Side-chain chemistry of a minibinder against HPr

A binder for this site on the phosphocarrier protein HPr of Lysinibacillus sphaericus faced a mixed surface. Exposed leucine, isoleucine and methionine side chains lay beside positive charges and polar backbone groups. Covering greasy atoms generally favors association, whereas taking water away from polar ones costs energy unless they find new partners.

The target sequence was: MKTQQFTVIDPLGIHARPASQLVAKATPFASAIEVRTEEKAANLKSILGVMGLALKQGSQFTLYVEGEDEDQAFEALATLLTEMGLAQ

The starting design, a helical minibinder of 91 residues, was: SKEVRRLKRILSRYIRKIVRRQKENPGLFERVKGKLSPEAAEYYEPILLTLGGNTSDAVIKQNVRGVSEKELAKIVRILARIVEVLEAALQ

Modelled complex:
Amino acid sequence: MKTQQFTVIDPLGIHARPASQLVAKATPFASAIEVRTEEKAANLKSILGVMGLALKQGSQFTLYVEGEDEDQAFEALATLLTEMGLAQ
Amino acid sequence: SKEVRRLKRILSRYIRKIVRRQKENPGLFERVKGKLSPEAAEYYEPILLTLGGNTSDAVIKQNVRGVSEKELAKIVRILARIVEVLEAALQ
């Protein structure tokens, strides 16, 4: 199991295009992948779930990854989040 | 709850209609996006990109797993507006 807290830095938040890219990156992994806030959680393989989180600039969330490929999945998603300028 | 189940059924119907109309009418999103609110337009393209290949009940159910009733109702309302605009454009 791997977890890390992030803060959204993109001025537009996790909006439709980056949400789609995150979902596409997450989908091939076998691990369970969630984004959790204090009040909500979403399956990162679910575009409707991610859009429903409505993460805005300044929102804090925890990336939660658990499964047989969790190291690879976690690294891929954490890298994508930071390289796209979405979160830190 | 009964309301969550009802909302998921409505959501599934709207998603399937949106995906079907787009497949039958290439370029439909481009024709109607100016008639959609920014919020509605924001949902249209991601649905097509991620659900356009498979709208089975199982896939849609997985896609709304963990979505609160409040957020589910919001999404259903947004999708209803999209469907309304699509149907008007295709009359």

All structures and outcomes were computed rather than measured, with each effect judged from a modelled interface. Each trial was compared with the working design, the best variant up to that point.

The first trial, Q62T in the binder's fourth helix, was predicted to be neutral. Glutamine had grazed target N43 and S46, and the shorter threonine grazed only N43. Some contacts elsewhere disappeared, including that of binder E42 with target M51, at no evident cost. The starting sequence remained the working design.

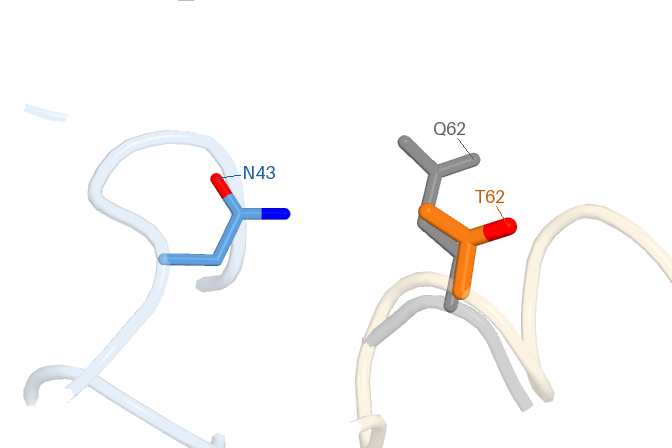
Q62T is shown near target N43, with the old side chain in gray, the new one in orange and the target in blue. These views use one predicted model apiece and draw its polar contacts as dashes; some don't hold up in repeat predictions, and the text doesn't count them.

E42K/P46S/L51V, all in the third helix, was predicted to bind worse and was dropped. Binder E42 had lain against target A16 and M51 and hydrogen-bonded to the A16 backbone, P46 had rested on target A16 and I47, and L51 had no consistent partner. The variant could not be placed reliably, and the charge reversal could not be separated from the other changes.

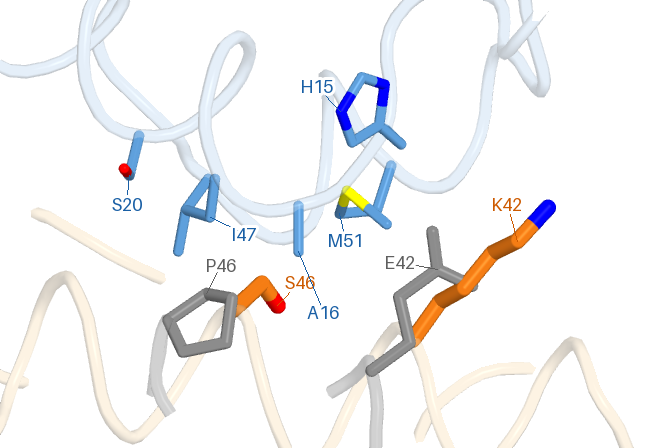
P46S and E42K are shown with target H15, A16, S20, I47 and M51.

V64L, in the fourth helix, was predicted to be tolerated without benefit and was not kept. Valine had skimmed target S46 and L48, while leucine skimmed only L48. Gains elsewhere, including a salt bridge from binder E45 to target R17, may have offset losses such as binder L11's packing against target L48.

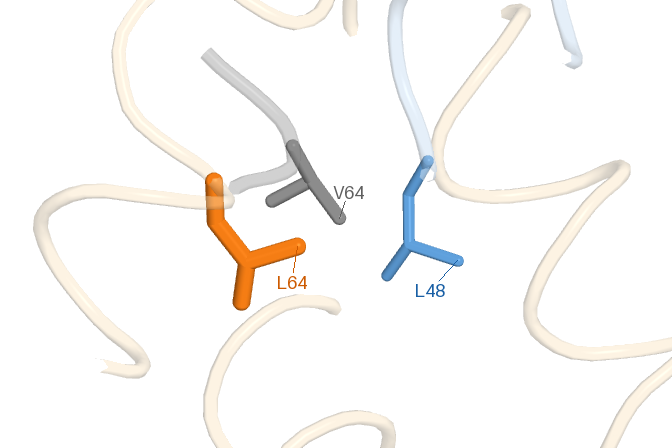
V64L is shown beside target L48.

E42V was predicted to boost binding greatly and entered the working design. Valine kept the contact with target M51 but gave up glutamate's packing and hydrogen bond at A16. Binder E45 and L49 now covered target A16, and L49 also reached S20, although binder N63 lost some hydrogen bonding. A shorter side chain plausibly let the third helix settle more favorably.

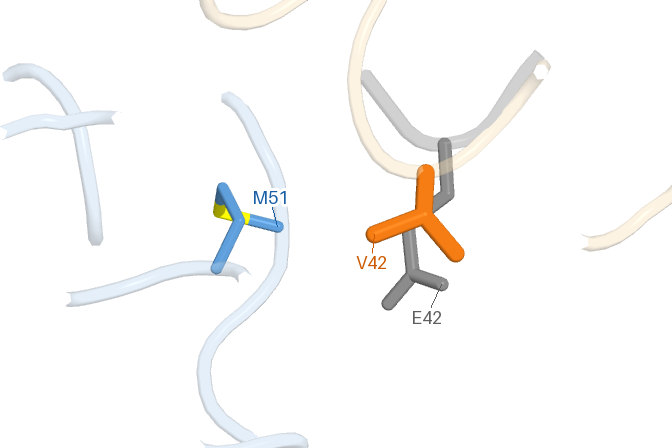
E42V is shown with target M51, the old binder overlaid on the new pose.

V42K/P46T/Q62Y was expected to hurt severely and was discarded. Binder V42 had touched target M51, P46 had covered target A16, I47 and M51, and Q62 had hydrogen-bonded to target N43 while leaning on K45. No dependable pose emerged. Lysine at 42 had again accompanied a decline, but never as a lone mutation.

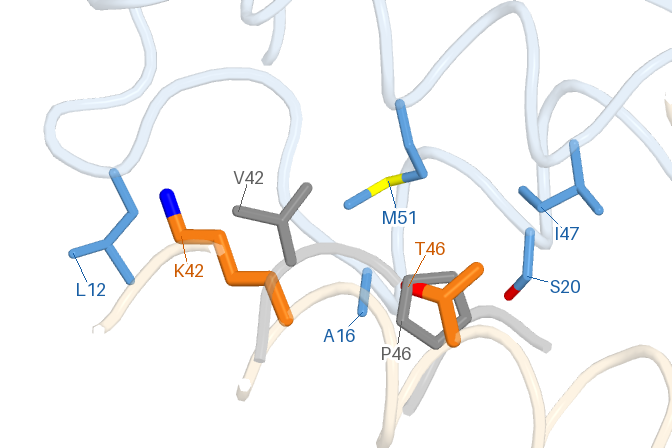
P46T and V42K are shown with target L12, A16, S20, I47 and M51.

I47M, in the binder's third helix, was predicted to be strongly deleterious, so isoleucine stayed. Both side chains lay against target L48, but with methionine, binder V42, Y43 and L49 lost their packing on target M51, L48 and S20, respectively. Binder K74 also approached the like-charged target K40. The flexible, unbranched replacement apparently unsettled its neighbors while keeping its own contact.

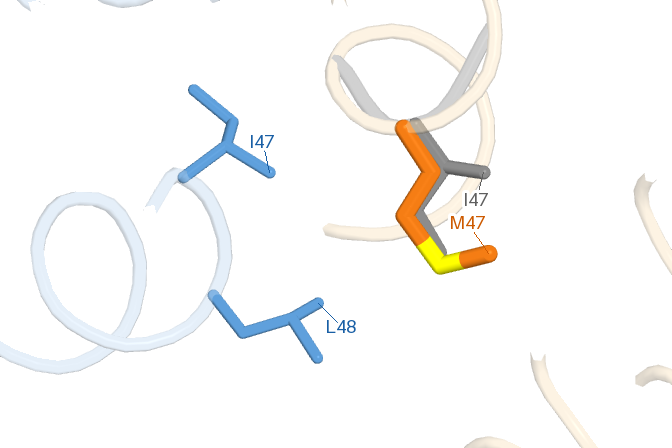
Binder I47M is shown with target I47 and L48.

Q62W was predicted to diminish binding sharply and was set aside. Glutamine's hydrogen bond to target N43 and contact with K45 gave way to an uncertain pose. Since the small threonine had been tolerated in an earlier background, bulk at this polar spot seemed a likelier cause than the loss of glutamine itself.

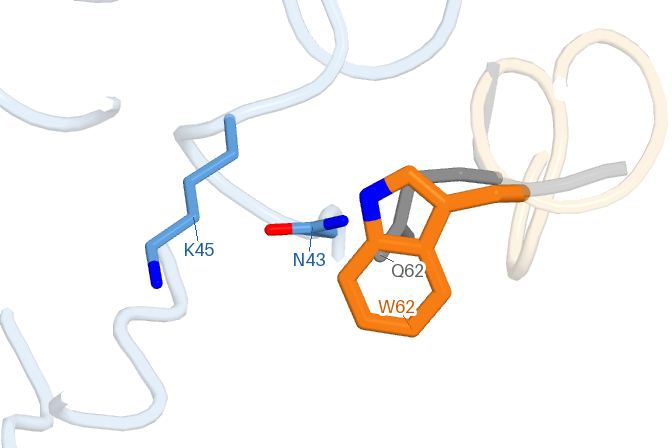
Q62W is shown with target N43 and K45, the old binder overlaid on the new pose.

With L11Y, in the first helix, the design was predicted to bind far worse, and leucine was retained. It had rested against target L48, whereas the tyrosine variant had no trustworthy placement. A large ring with a polar tip may have fitted poorly there.

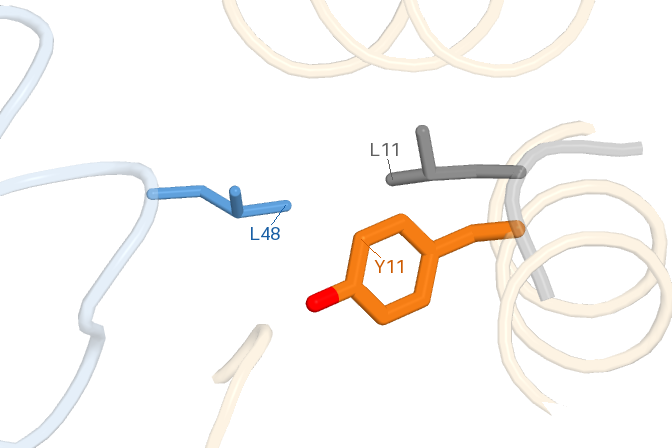
L11Y is shown beside target L48.

L11I/V67L was predicted to be highly advantageous, and both mutations were carried forward. Isoleucine only brushed target L48, where leucine had packed, and binder loop residue 67 exchanged a glancing contact with target S46 for equally light ones with L48 and G49. These contacts did not explain so large a gain, and neither mutation was tested alone.

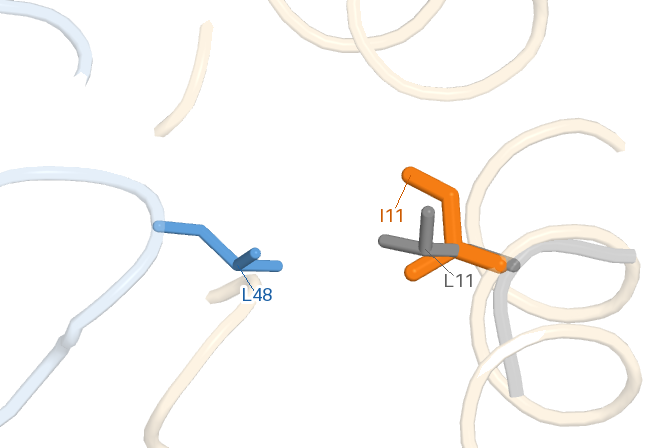
L11I is shown beside target L48.

I15L/I47W/V64I was predicted to be very damaging and was rejected. Binder I47 had pressed on target L48, with I15 of the first helix and V64 at its fringe. The new pose was too uncertain to interpret. Crowding by tryptophan was plausible, given the earlier sensitivity of binder position 47, but was not isolated.

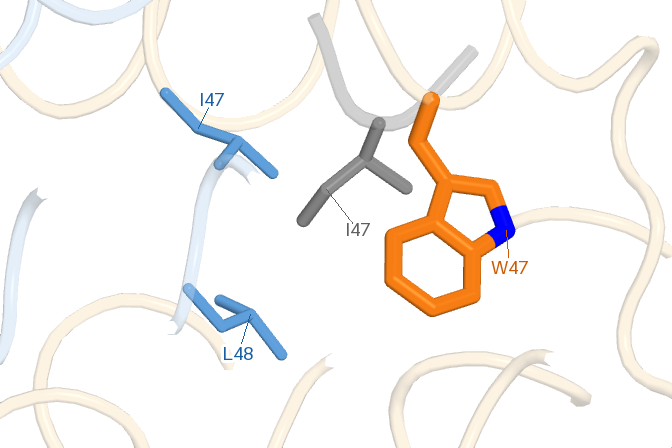
Binder I47W is shown with target I47 and L48, the old binder overlaid on the new pose.

V42D/P46A/R65S was expected to help slightly and became the working design. Aspartate kept valine's contact with target M51, added H15 and A16, and hydrogen-bonded to the A16 backbone, as glutamate had done on a longer arm. Carboxylates are good acceptors for backbone NH groups. Alanine preserved proline's contacts with target A16, I47 and M51, while binder loop residue 65 lost its faint contact with target N43. The small gain belonged to the combination.

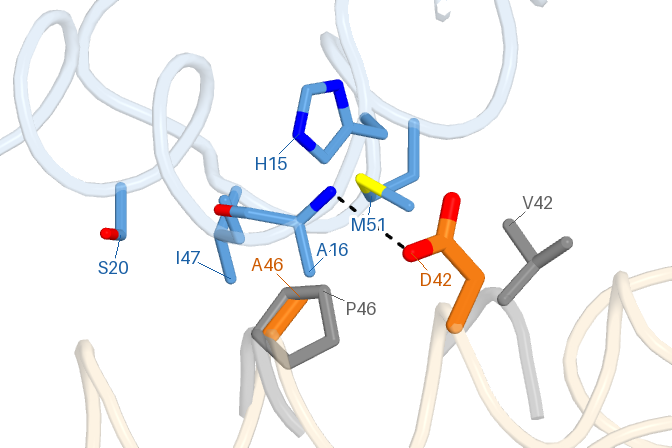
P46A and V42D are shown with target H15, A16, S20, I47 and M51.

T50M, in the third helix, was predicted to diminish binding and was not adopted. Methionine retained threonine's contacts with target S20 and I47 and extended to V23 and A24. Binder N63 gained packing on target I47, but binder I47 came away from target L48. The longer reach may have compromised the fit nearby.

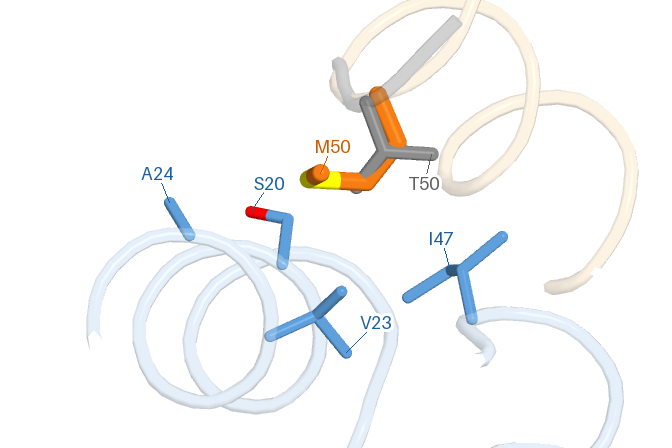
T50M is shown with target S20, V23, A24 and I47.

D42T was predicted to be deleterious, so aspartate remained. Threonine still met target A16 and M51 but lost H15 and the backbone hydrogen bond, and binder T50 parted from target S20. This suggested that aspartate's carboxylate offered something beyond small size.

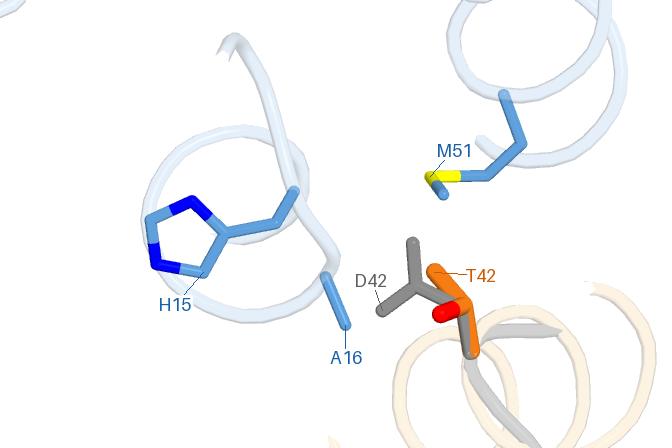
D42T is shown with target H15, A16 and M51.

D42F/L49Y was predicted to bind much worse and was abandoned. Phenylalanine added target I14 to aspartate's packing partners but could not supply the hydrogen bond to A16. Farther along the third helix, tyrosine kept leucine's contacts with target R17 and S20, added A16 and hydrogen-bonded to R17. The rings may have been too bulky for the helix to sit well.

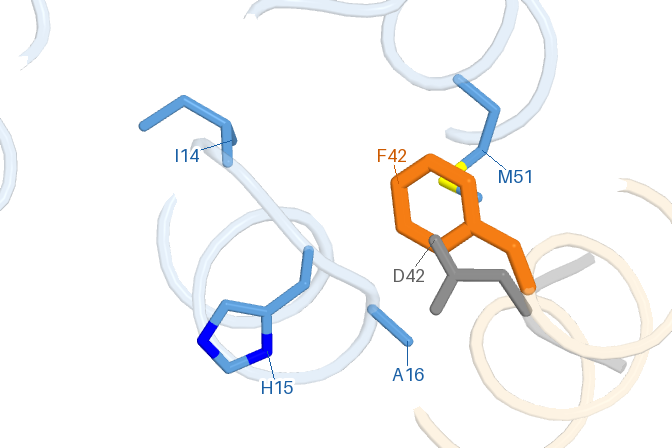
D42F is shown with target I14, H15, A16 and M51.

L49Y alone was expected to hurt and was also left behind. Tyrosine made the same new contacts, but binder I47, Q62 and N63 lost their packing on target L48, K45 and S46, respectively, and binder K74 neared target K40. A local hydrogen bond seemingly came at the expense of the wider interface. The steeper decline of the double mutant implied that D42F had done additional harm.

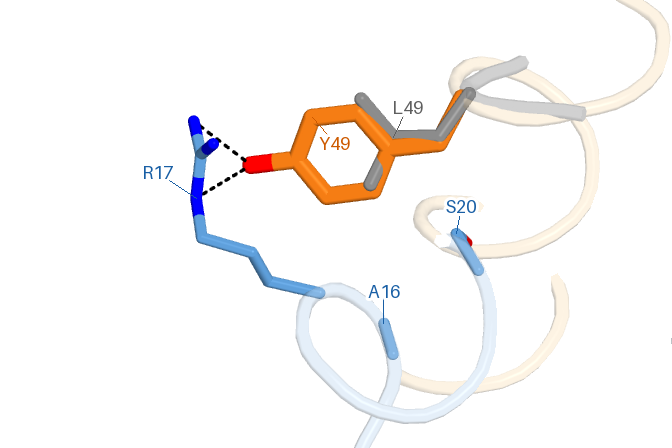
L49Y is shown with target A16, R17 and S20.

V64M was predicted to be beneficial and was kept. Valine had grazed target L48, and methionine only grazed S46 and L48. Nearby, however, binder N63 gained packing on target I47 and a main-chain hydrogen bond with L48, and binder S65 bonded to target N43, while binder I47 and T50 released target L48 and S20, respectively. Since branched leucine had earlier been neutral, methionine's flexibility may have helped its neighbors align.

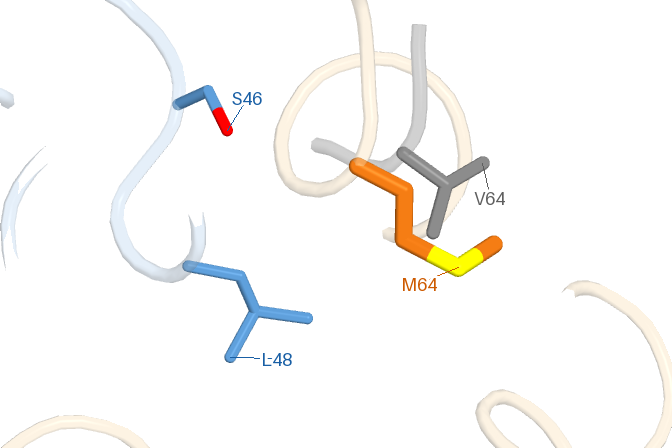
V64M is shown with target S46 and L48.

The best design overall carried L11I/E42D/P46A/V64M/R65S/V67L. Its interface was modelled with confidence, and it was predicted to bind far better than the start.

Its sequence was: SKEVRRLKRIISRYIRKIVRRQKENPGLFERVKGKLSPEAADYYEAILLTLGGNTSDAVIKQNMSGLSEKELAKIVRILARIVEVLEAALQ

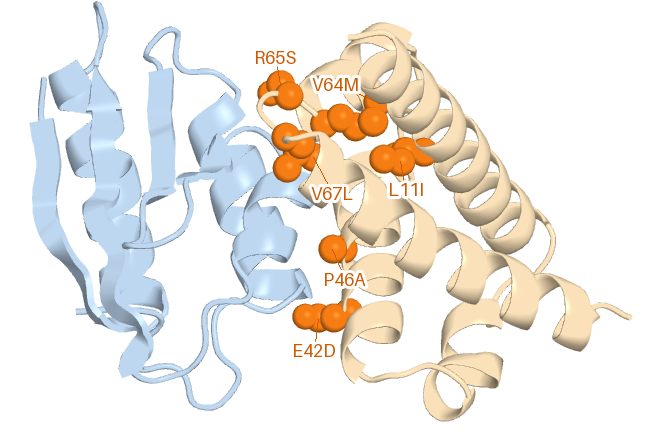
The whole final complex is shown with the target in pale blue, the binder in pale orange and the side chains that differ from the start as orange spheres.

The predictions favored a binder whose third helix lay along target A16, I47 and M51. Binder position 42 suited a short side chain, either valine for packing or aspartate for bonding to the target backbone, and alanine sufficed at 46. Binder E45 paired with target R17, while L49 and T50 supplied packing of moderate bulk. Target L48 was met by hydrophobic groups from binder Y43, L67 and I75, with an aliphatic residue favored at binder position 11 and isoleucine at 47. Along the target's N43 to L48 stretch, polar Q62, N63 and S65 carried the binder's contacts, with methionine preferred at 64.

The predictions argued against aromatic replacements at binder positions 11, 42, 49 and 62, methionine at 47 or 50, threonine in place of aspartate at 42 and, less certainly, lysine there. They favored side chains that suited the fit of the whole interface over those that merely reached more of the target.